Designing a minibinder against bacterial DNA-damage-inducible protein D

Target sequence: MKKELVHTAQERYSDAGDTALFGKPTQSMKAQWNVPDNRPLADFAPTIILKAKDFATEITIFNAREHKMKTEAAISSEHITNNQAVRKTLLERGIRPESLPPAEDVKKVERRLASEEKKVLRKPDVLDKE

Starting binder, 73 residues: MKKWKRLPSGSYPVPGVDIERLIYMDEDGNLISAFLDLKKGIATVFIAIVKGNSIETERITMPIKDFEKLVEQ

Predicted structure:
């Protein structure tokens, strides 16, 4: 069975999910975080936001696959519900997604990690003992 | 003991399927999103636990009776 409808819903309704999670559209968040139009918002998203989006997406994909959800309206409604739930969890913990600063550009992180790979070769940590 | 509070879950959008959708949050902000298959008596439970600046997640399958005990107040 093809999974095309599930993947298409994720691509087409990404803005609806972002709106539910951040309380504002993707374009507004890009303006706020100074993300170039040709770069995805996710390249600058803090890790907790990426994990939150992954959780909501996992539930949406499960529901669409296991319960044969086939309409764009049903998938969009499910995705909005899942992102709203994760938003409430974050807010309860004092984390407001739209108020977070952007994370470091993922391309800069990748460059630094490549450099640090030469320095990660180290002995196992040794606890000082008397 | 933790207490789970019911959140709005919306309507389940697949007609003719005996699935109940439930969403709970506890006082620490941990989240349960559950799908109860009423014909099979099985719950699929998605759990998110926010720890600091991270989220730990898990998917668990259990009998509906066990799920009801999990969220009982």

The binder lays four strands and nearby loops across a helical face of the target. That face offers a hydrophobic patch (Phe55, Ile59, Phe62), a polar cluster (Asn63, His67, Glu78, Asn82) and a mixed stretch from Ala85 to Arg93. From here on, residues belong to the binder unless marked as the target's.

All structures and effects come from computational assessment of the interface, not from experiment. Each trial mutates the best design so far, called the template, and is compared with it.

1. Isoleucine 55 to lysine changes a fourth-strand residue that rests against target Ile48, Lys51 and Ala52. The variant ranks far lower. No reliable binding arrangement emerges, possibly because a charged, flexible side chain suits this largely nonpolar contact poorly.

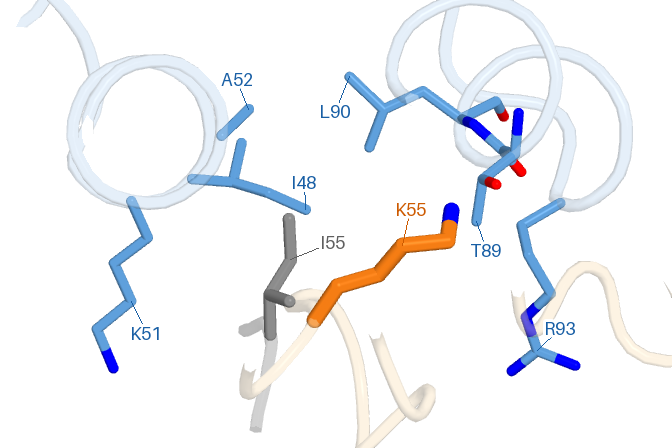
Isoleucine 55 to lysine, overlaid on the template's pose near target Ile48, Lys51 and Ala52, with the old side chain gray, the new one orange and target residues blue. Throughout, dashed lines are the polar contacts of just the one model drawn; the description keeps to bonds found in a majority of the models.

2. Serine 33 to asparagine lengthens a second-strand residue that only grazes target Ile59 and Asn82. Predicted binding is greatly improved, and this variant becomes the template. Asn33 lies against target Ile59 and hydrogen-bonds to target Asn82, so its amide probably spans a gap that serine could not. Elsewhere, Val50 gains contact with target Thr89, while Ile23 leaves target Ala85.

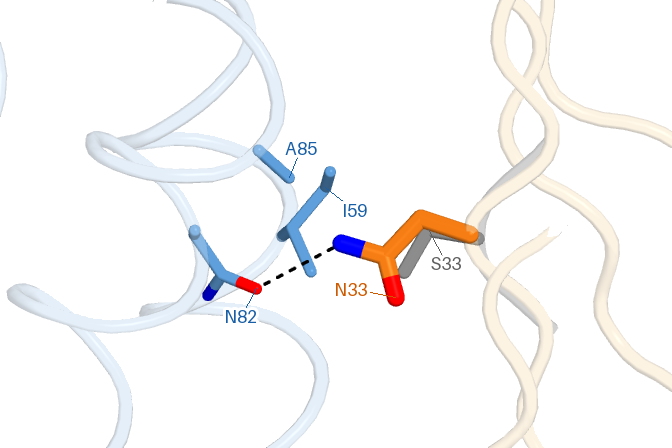
Serine 33 to asparagine, with target Ile59, Asn82 and Ala85.

3. Glycine 29 to histidine comes with threonine 44 to tryptophan. Gly29 makes a backbone hydrogen bond to target Thr89, and Thr44 touches target Phe62. The pair is predicted to be very harmful. The binder cannot be placed with confidence, and either larger side chain might crowd the interface.

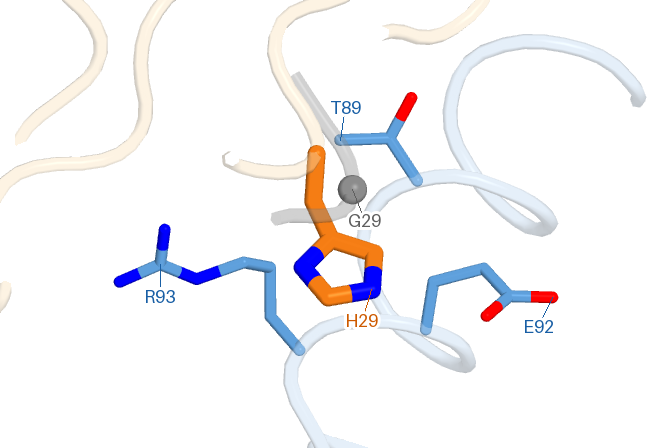
Glycine 29 to histidine, with target Thr89, Glu92 and Arg93.

4. Arginine 21 to threonine replaces a first-strand residue that forms a salt bridge with target Glu78 and a hydrogen bond with target Asn82. Predicted affinity is much lower, and the pose is uncertain. Threonine presumably lacks the reach and charge to serve these partners.

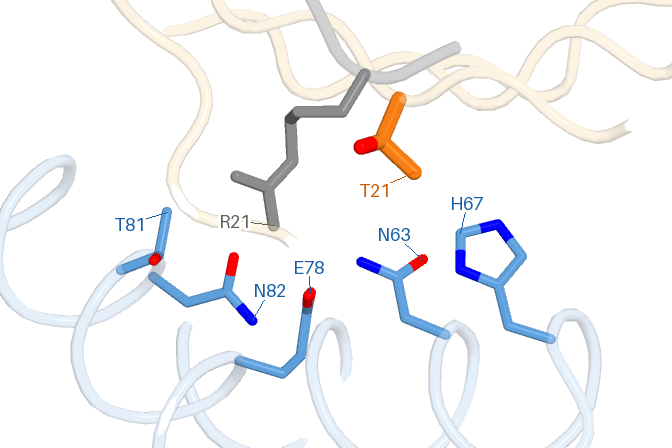
Arginine 21 to threonine, with target Glu78 and Asn82.

5. Phenylalanine 46 to isoleucine alters a third-strand residue nestled against target Phe55, Glu58, Ile59 and Phe62. This variant underperforms badly in silico, yielding no dependable complex. A smaller, branched side chain probably cannot cover the patch as the flat ring does.

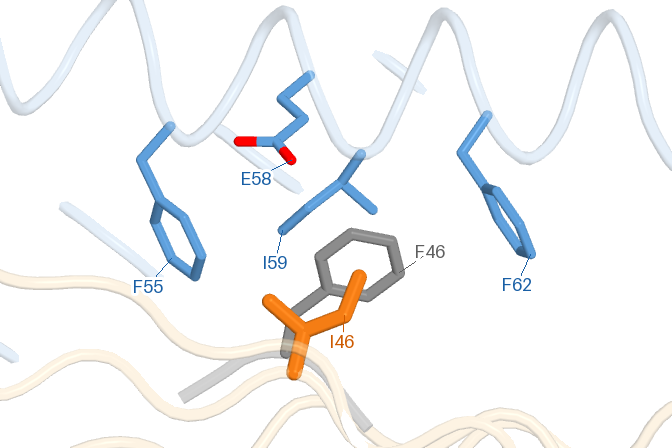
Phenylalanine 46 to isoleucine, with target Phe55, Ile59 and Phe62.

6. Phenylalanine 35 to tryptophan enlarges a second-strand ring that meets target Ile59, Asn63 and Glu78. The design ranks far lower. Trp35 keeps only target Asn63 and adds target His67. Leu7 reaches target Lys88, and a backbone hydrogen bond forms between Val50 and target Arg93, while the one between Gly29 and target Thr89 disappears. The larger ring may disturb how the sheet sits.

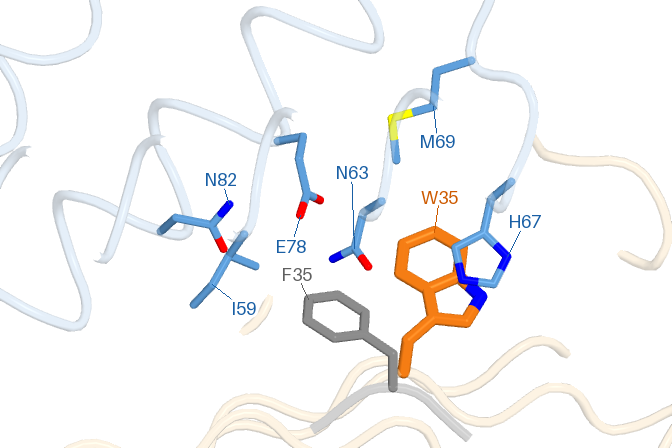
Phenylalanine 35 to tryptophan, with target Ile59, Asn63 and His67.

7. Arginine 21 to aspartate is paired with threonine 57 to aspartate. Arg21 engages target Glu78 and Asn82, while Thr57 leans on target Phe55. Predicted binding is sharply reduced. The binder sits differently, with Asp21 lacking a stable partner and Asp57 touching target Lys24. Repulsion from target Glu78 and a charge beside the hydrophobic patch could each contribute.

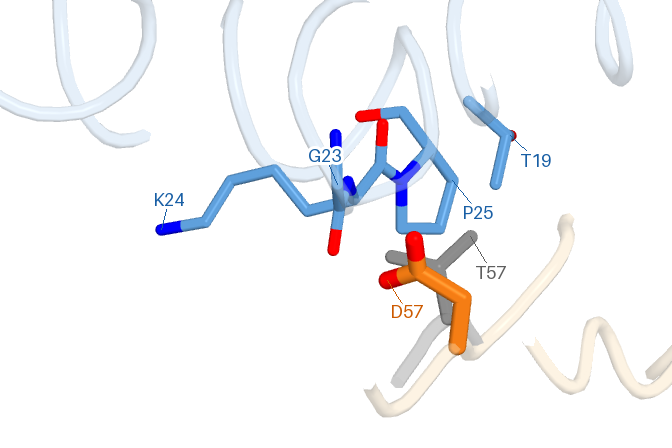
Threonine 57 to aspartate, with the template overlaid on the variant's pose near target Lys24 and Pro25.

8. Isoleucine 55 to valine removes one carbon from a side chain now touching target Ile48 and Lys51. The mutation is predicted to be strongly harmful. Val55 retains both contacts, although Val50 loses target Thr89. These small differences do not explain so large an effect.

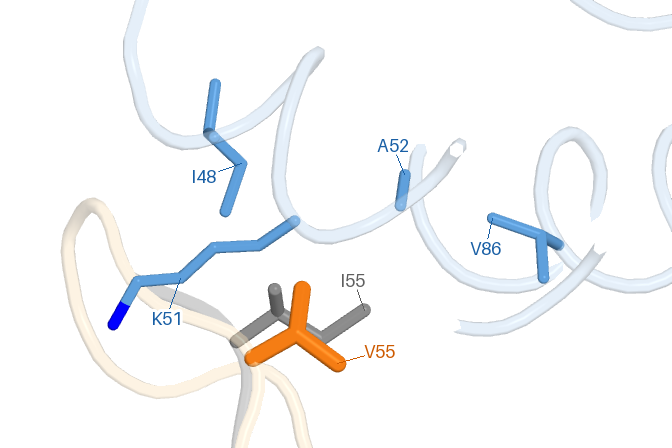
Isoleucine 55 to valine, with target Ile48, Lys51 and Ala52.

9. Methionine 25 to alanine shortens a first-strand residue lying along target Lys88, Thr89 and Glu92. Predicted affinity is far lower. Ala25 makes no consistent contact, the binder shifts, and Gly29 loses its backbone hydrogen bond to target Thr89. Methionine's length probably helps brace this edge.

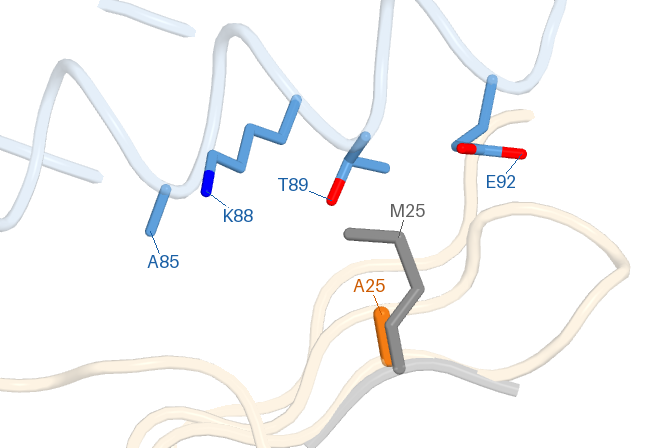
Methionine 25 to alanine, with target Lys88, Thr89 and Glu92.

10. Arginine 21 to isoleucine accompanies arginine 59 to phenylalanine. The first arginine bonds to target Glu78 and Asn82, and the second rests on target Phe62. The combination ranks far lower, with no trustworthy pose. Losing Arg21's polar bonds may be enough, as trial 4 suggests, so the effect of Phe59 remains unknown.

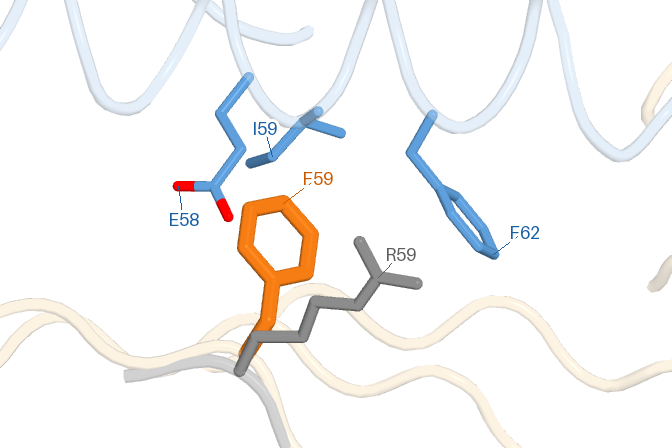
Arginine 59 to phenylalanine, overlaid on the template's pose near target Glu58 and Phe62.

11. Isoleucine 55 to threonine puts a hydroxyl into the side chain contacting target Ile48 and Lys51. The variant underperforms severely in silico, and its placement is unresolved. Together with lysine and valine, this suggests that the position needs both sufficient size and nonpolar character.

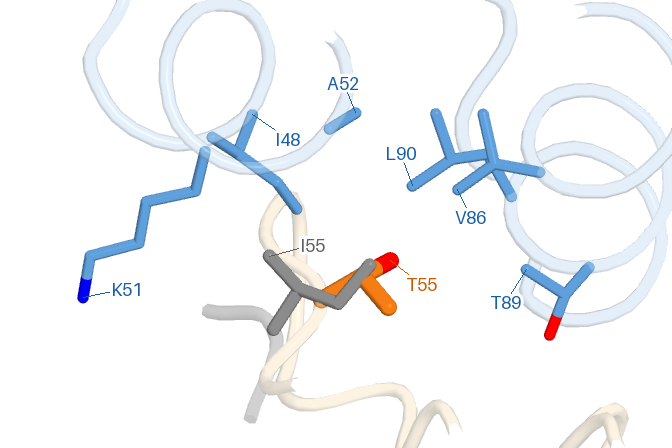
Isoleucine 55 to threonine, overlaid on the template's pose near target Ile48 and Lys51.

12. Leucine 31 to tyrosine changes a second-strand residue seated on target Ala85 and Thr89. Predicted binding is greatly reduced, and no convincing complex forms in the model. The long, rigid phenol may not fit where the sheet meets this helix.

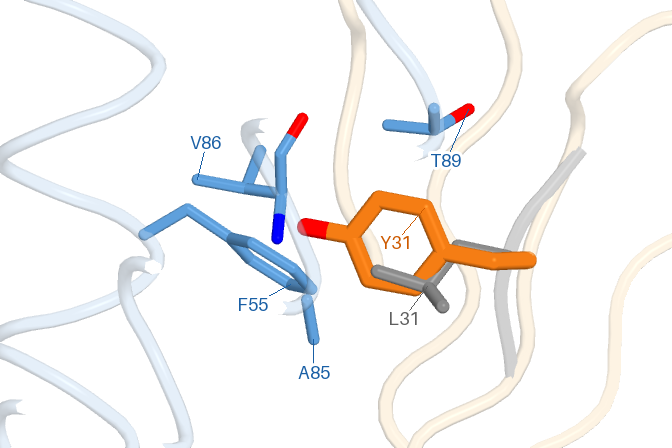
Leucine 31 to tyrosine, overlaid on the template's pose near target Ala85, Val86 and Thr89.

13. Aspartate 28 to glutamate is combined with phenylalanine 35 to aspartate. Loop residue Asp28 has a backbone hydrogen bond to target Arg93, and Phe35 touches target Ile59, Asn63 and Glu78. Together they are predicted to be very harmful, leaving the pose in doubt. Trading a ring for an acid near target Glu78 is a plausible cause, but neither mutation is tested alone.

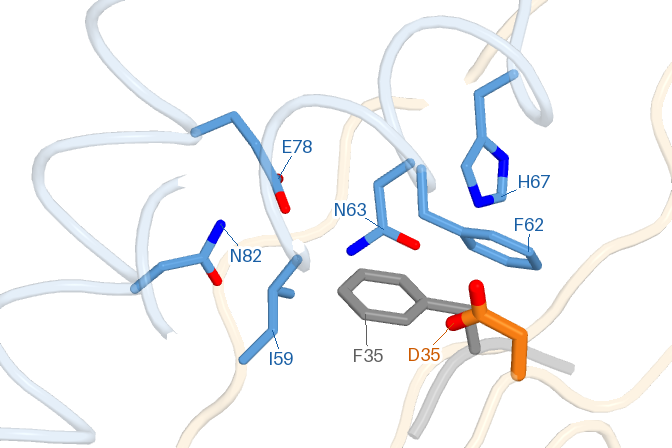
Phenylalanine 35 to aspartate, with target Ile59, Asn63 and Glu78.

14. Tyrosine 12 to glutamine replaces a loop residue that lies against target Asn63, His67 and Met69 and hydrogen-bonds to the first two. The variant ranks much lower and has no well-defined placement. Glutamine can also form hydrogen bonds, but probably cannot reproduce the ring's reach and surface.

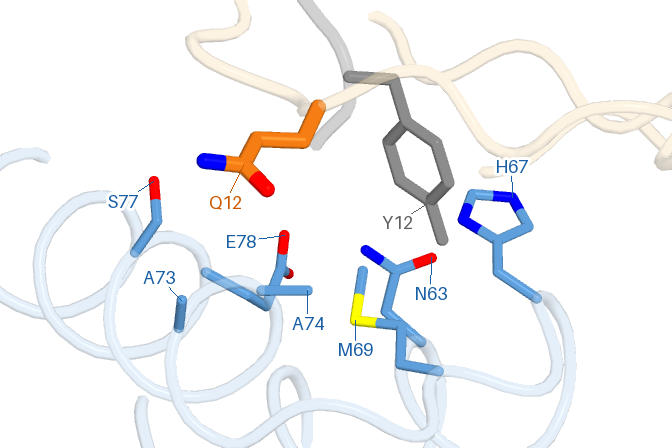
Tyrosine 12 to glutamine, with target Asn63, His67 and Met69.

15. Arginine 21 to glutamine comes with valine 50 to alanine. Arg21 pairs with target Glu78 and Asn82, while Val50 contacts target Thr89 and Arg93. Predicted affinity is much lower, with no reliable structure to inspect. Lost charge, lost nonpolar surface or both could be responsible.

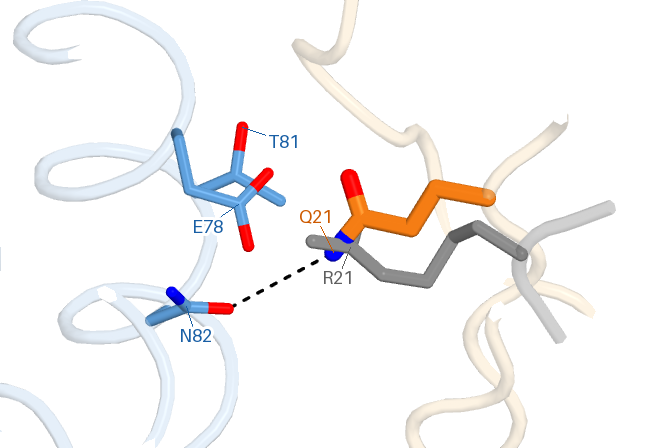
Arginine 21 to glutamine, with target Glu78, Thr81 and Asn82.

16. Isoleucine 19 to serine is paired with isoleucine 55 to leucine. Ile19, on the first strand, touches target His67, and Ile55 touches target Ile48 and Lys51. The variant outperforms the template in silico, and both mutations are carried forward. Ser19 hydrogen-bonds to target His67, while Leu55 meets target Lys51 and Ala52. Ile23 regains target Ala85, Leu31 loses target Thr89, and Phe35 exchanges target Ile59 and Asn63 for target Glu66 and His67. The gain could come from the new hydrogen bond, leucine's different shape or the wider repacking.

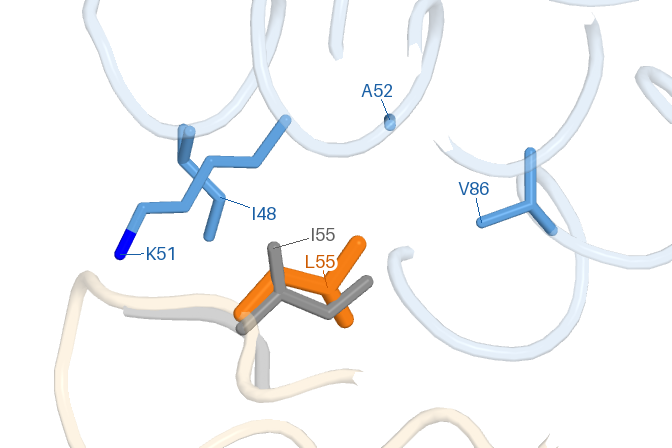
Isoleucine 55 to leucine, with target Ile48, Lys51 and Ala52.

17. Phenylalanine 46 to tyrosine adds a hydroxyl to the ring lying among target Phe55, Glu58, Ile59 and Phe62. Predicted binding is drastically reduced, and the binder finds no clear seat. The patch may offer the hydroxyl neither room nor a well-placed partner.

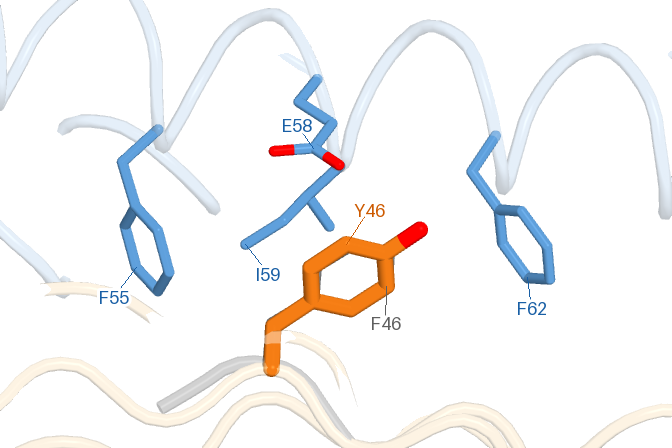
Phenylalanine 46 to tyrosine, overlaid on the template's pose near target Phe55, Ile59 and Phe62.

18. Methionine 25 to glutamine accompanies glycine 52 to phenylalanine. Met25 now rests on target Lys88 and Thr89, and loop residue Gly52 just brushes target Ile95. The pair ranks lower. Gln25 stays against target Lys88 and hydrogen-bonds to both of methionine's partners, Phe52 remains marginal, and Ile23 loses target Ala85. The new bonds may not repay the cost of stripping water from an amide, or the loop may prefer glycine's flexibility.

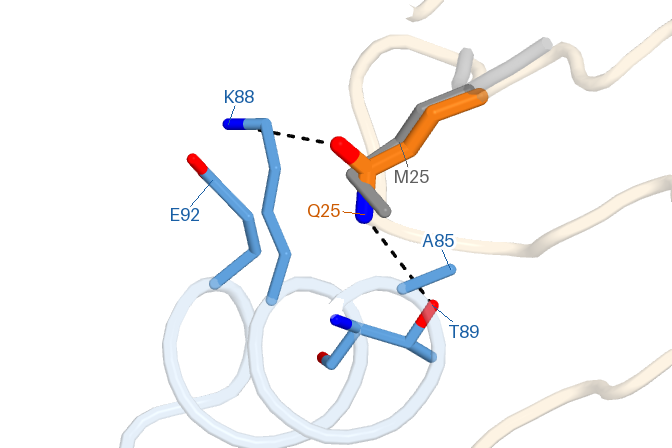
Methionine 25 to glutamine, with target Lys88 and Thr89.

19. Phenylalanine 46 to valine puts a small, branched side chain in place of the ring contacting target Phe55, Glu58, Ile59 and Phe62. Predicted affinity is far lower, and no credible pose results. As with isoleucine here, hydrophobicity alone appears insufficient.

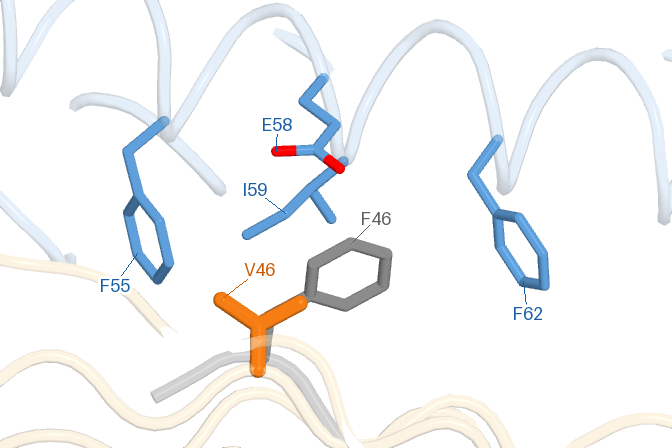
Phenylalanine 46 to valine, overlaid on the template's pose near target Phe55, Ile59 and Phe62.

The best design comes from trial 16 and carries serine 33 to asparagine, isoleucine 19 to serine and isoleucine 55 to leucine. It ranks far higher than the start, and its interface is predicted with confidence.

Final sequence: MKKWKRLPSGSYPVPGVDSERLIYMDEDGNLINAFLDLKKGIATVFIAIVKGNSLETERITMPIKDFEKLVEQ

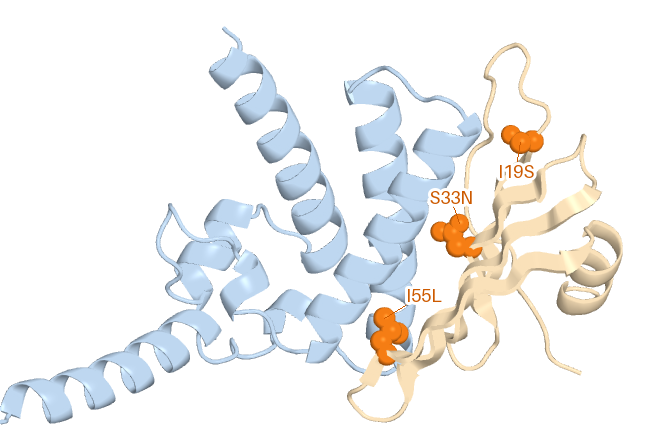
The whole final complex, with the target pale blue, the binder pale orange and side chains that differ from the start as orange spheres.

The predictions favor a closely fitted hydrophobic center beside polar groups that reach their partners. Position 46 prefers phenylalanine against target Phe55, Ile59 and Phe62, over isoleucine, valine or even tyrosine. Arg21 supplies length and positive charge for target Glu78, and shares target Asn82 with Asn33, the only substitution predicted to help on its own. Ser19, a small hydrogen-bonding partner for target His67, and Leu55, a sizeable nonpolar group by target Lys51 and Ala52, are favored as a pair.

Around these, the models favor keeping the rings of Tyr12 and Phe35 and the nonpolar side chains of Met25 and Leu31. They disfavor larger rings at positions 31 and 35, truncation at 25, smaller or charged residues at 55, and loss of arginine at 21.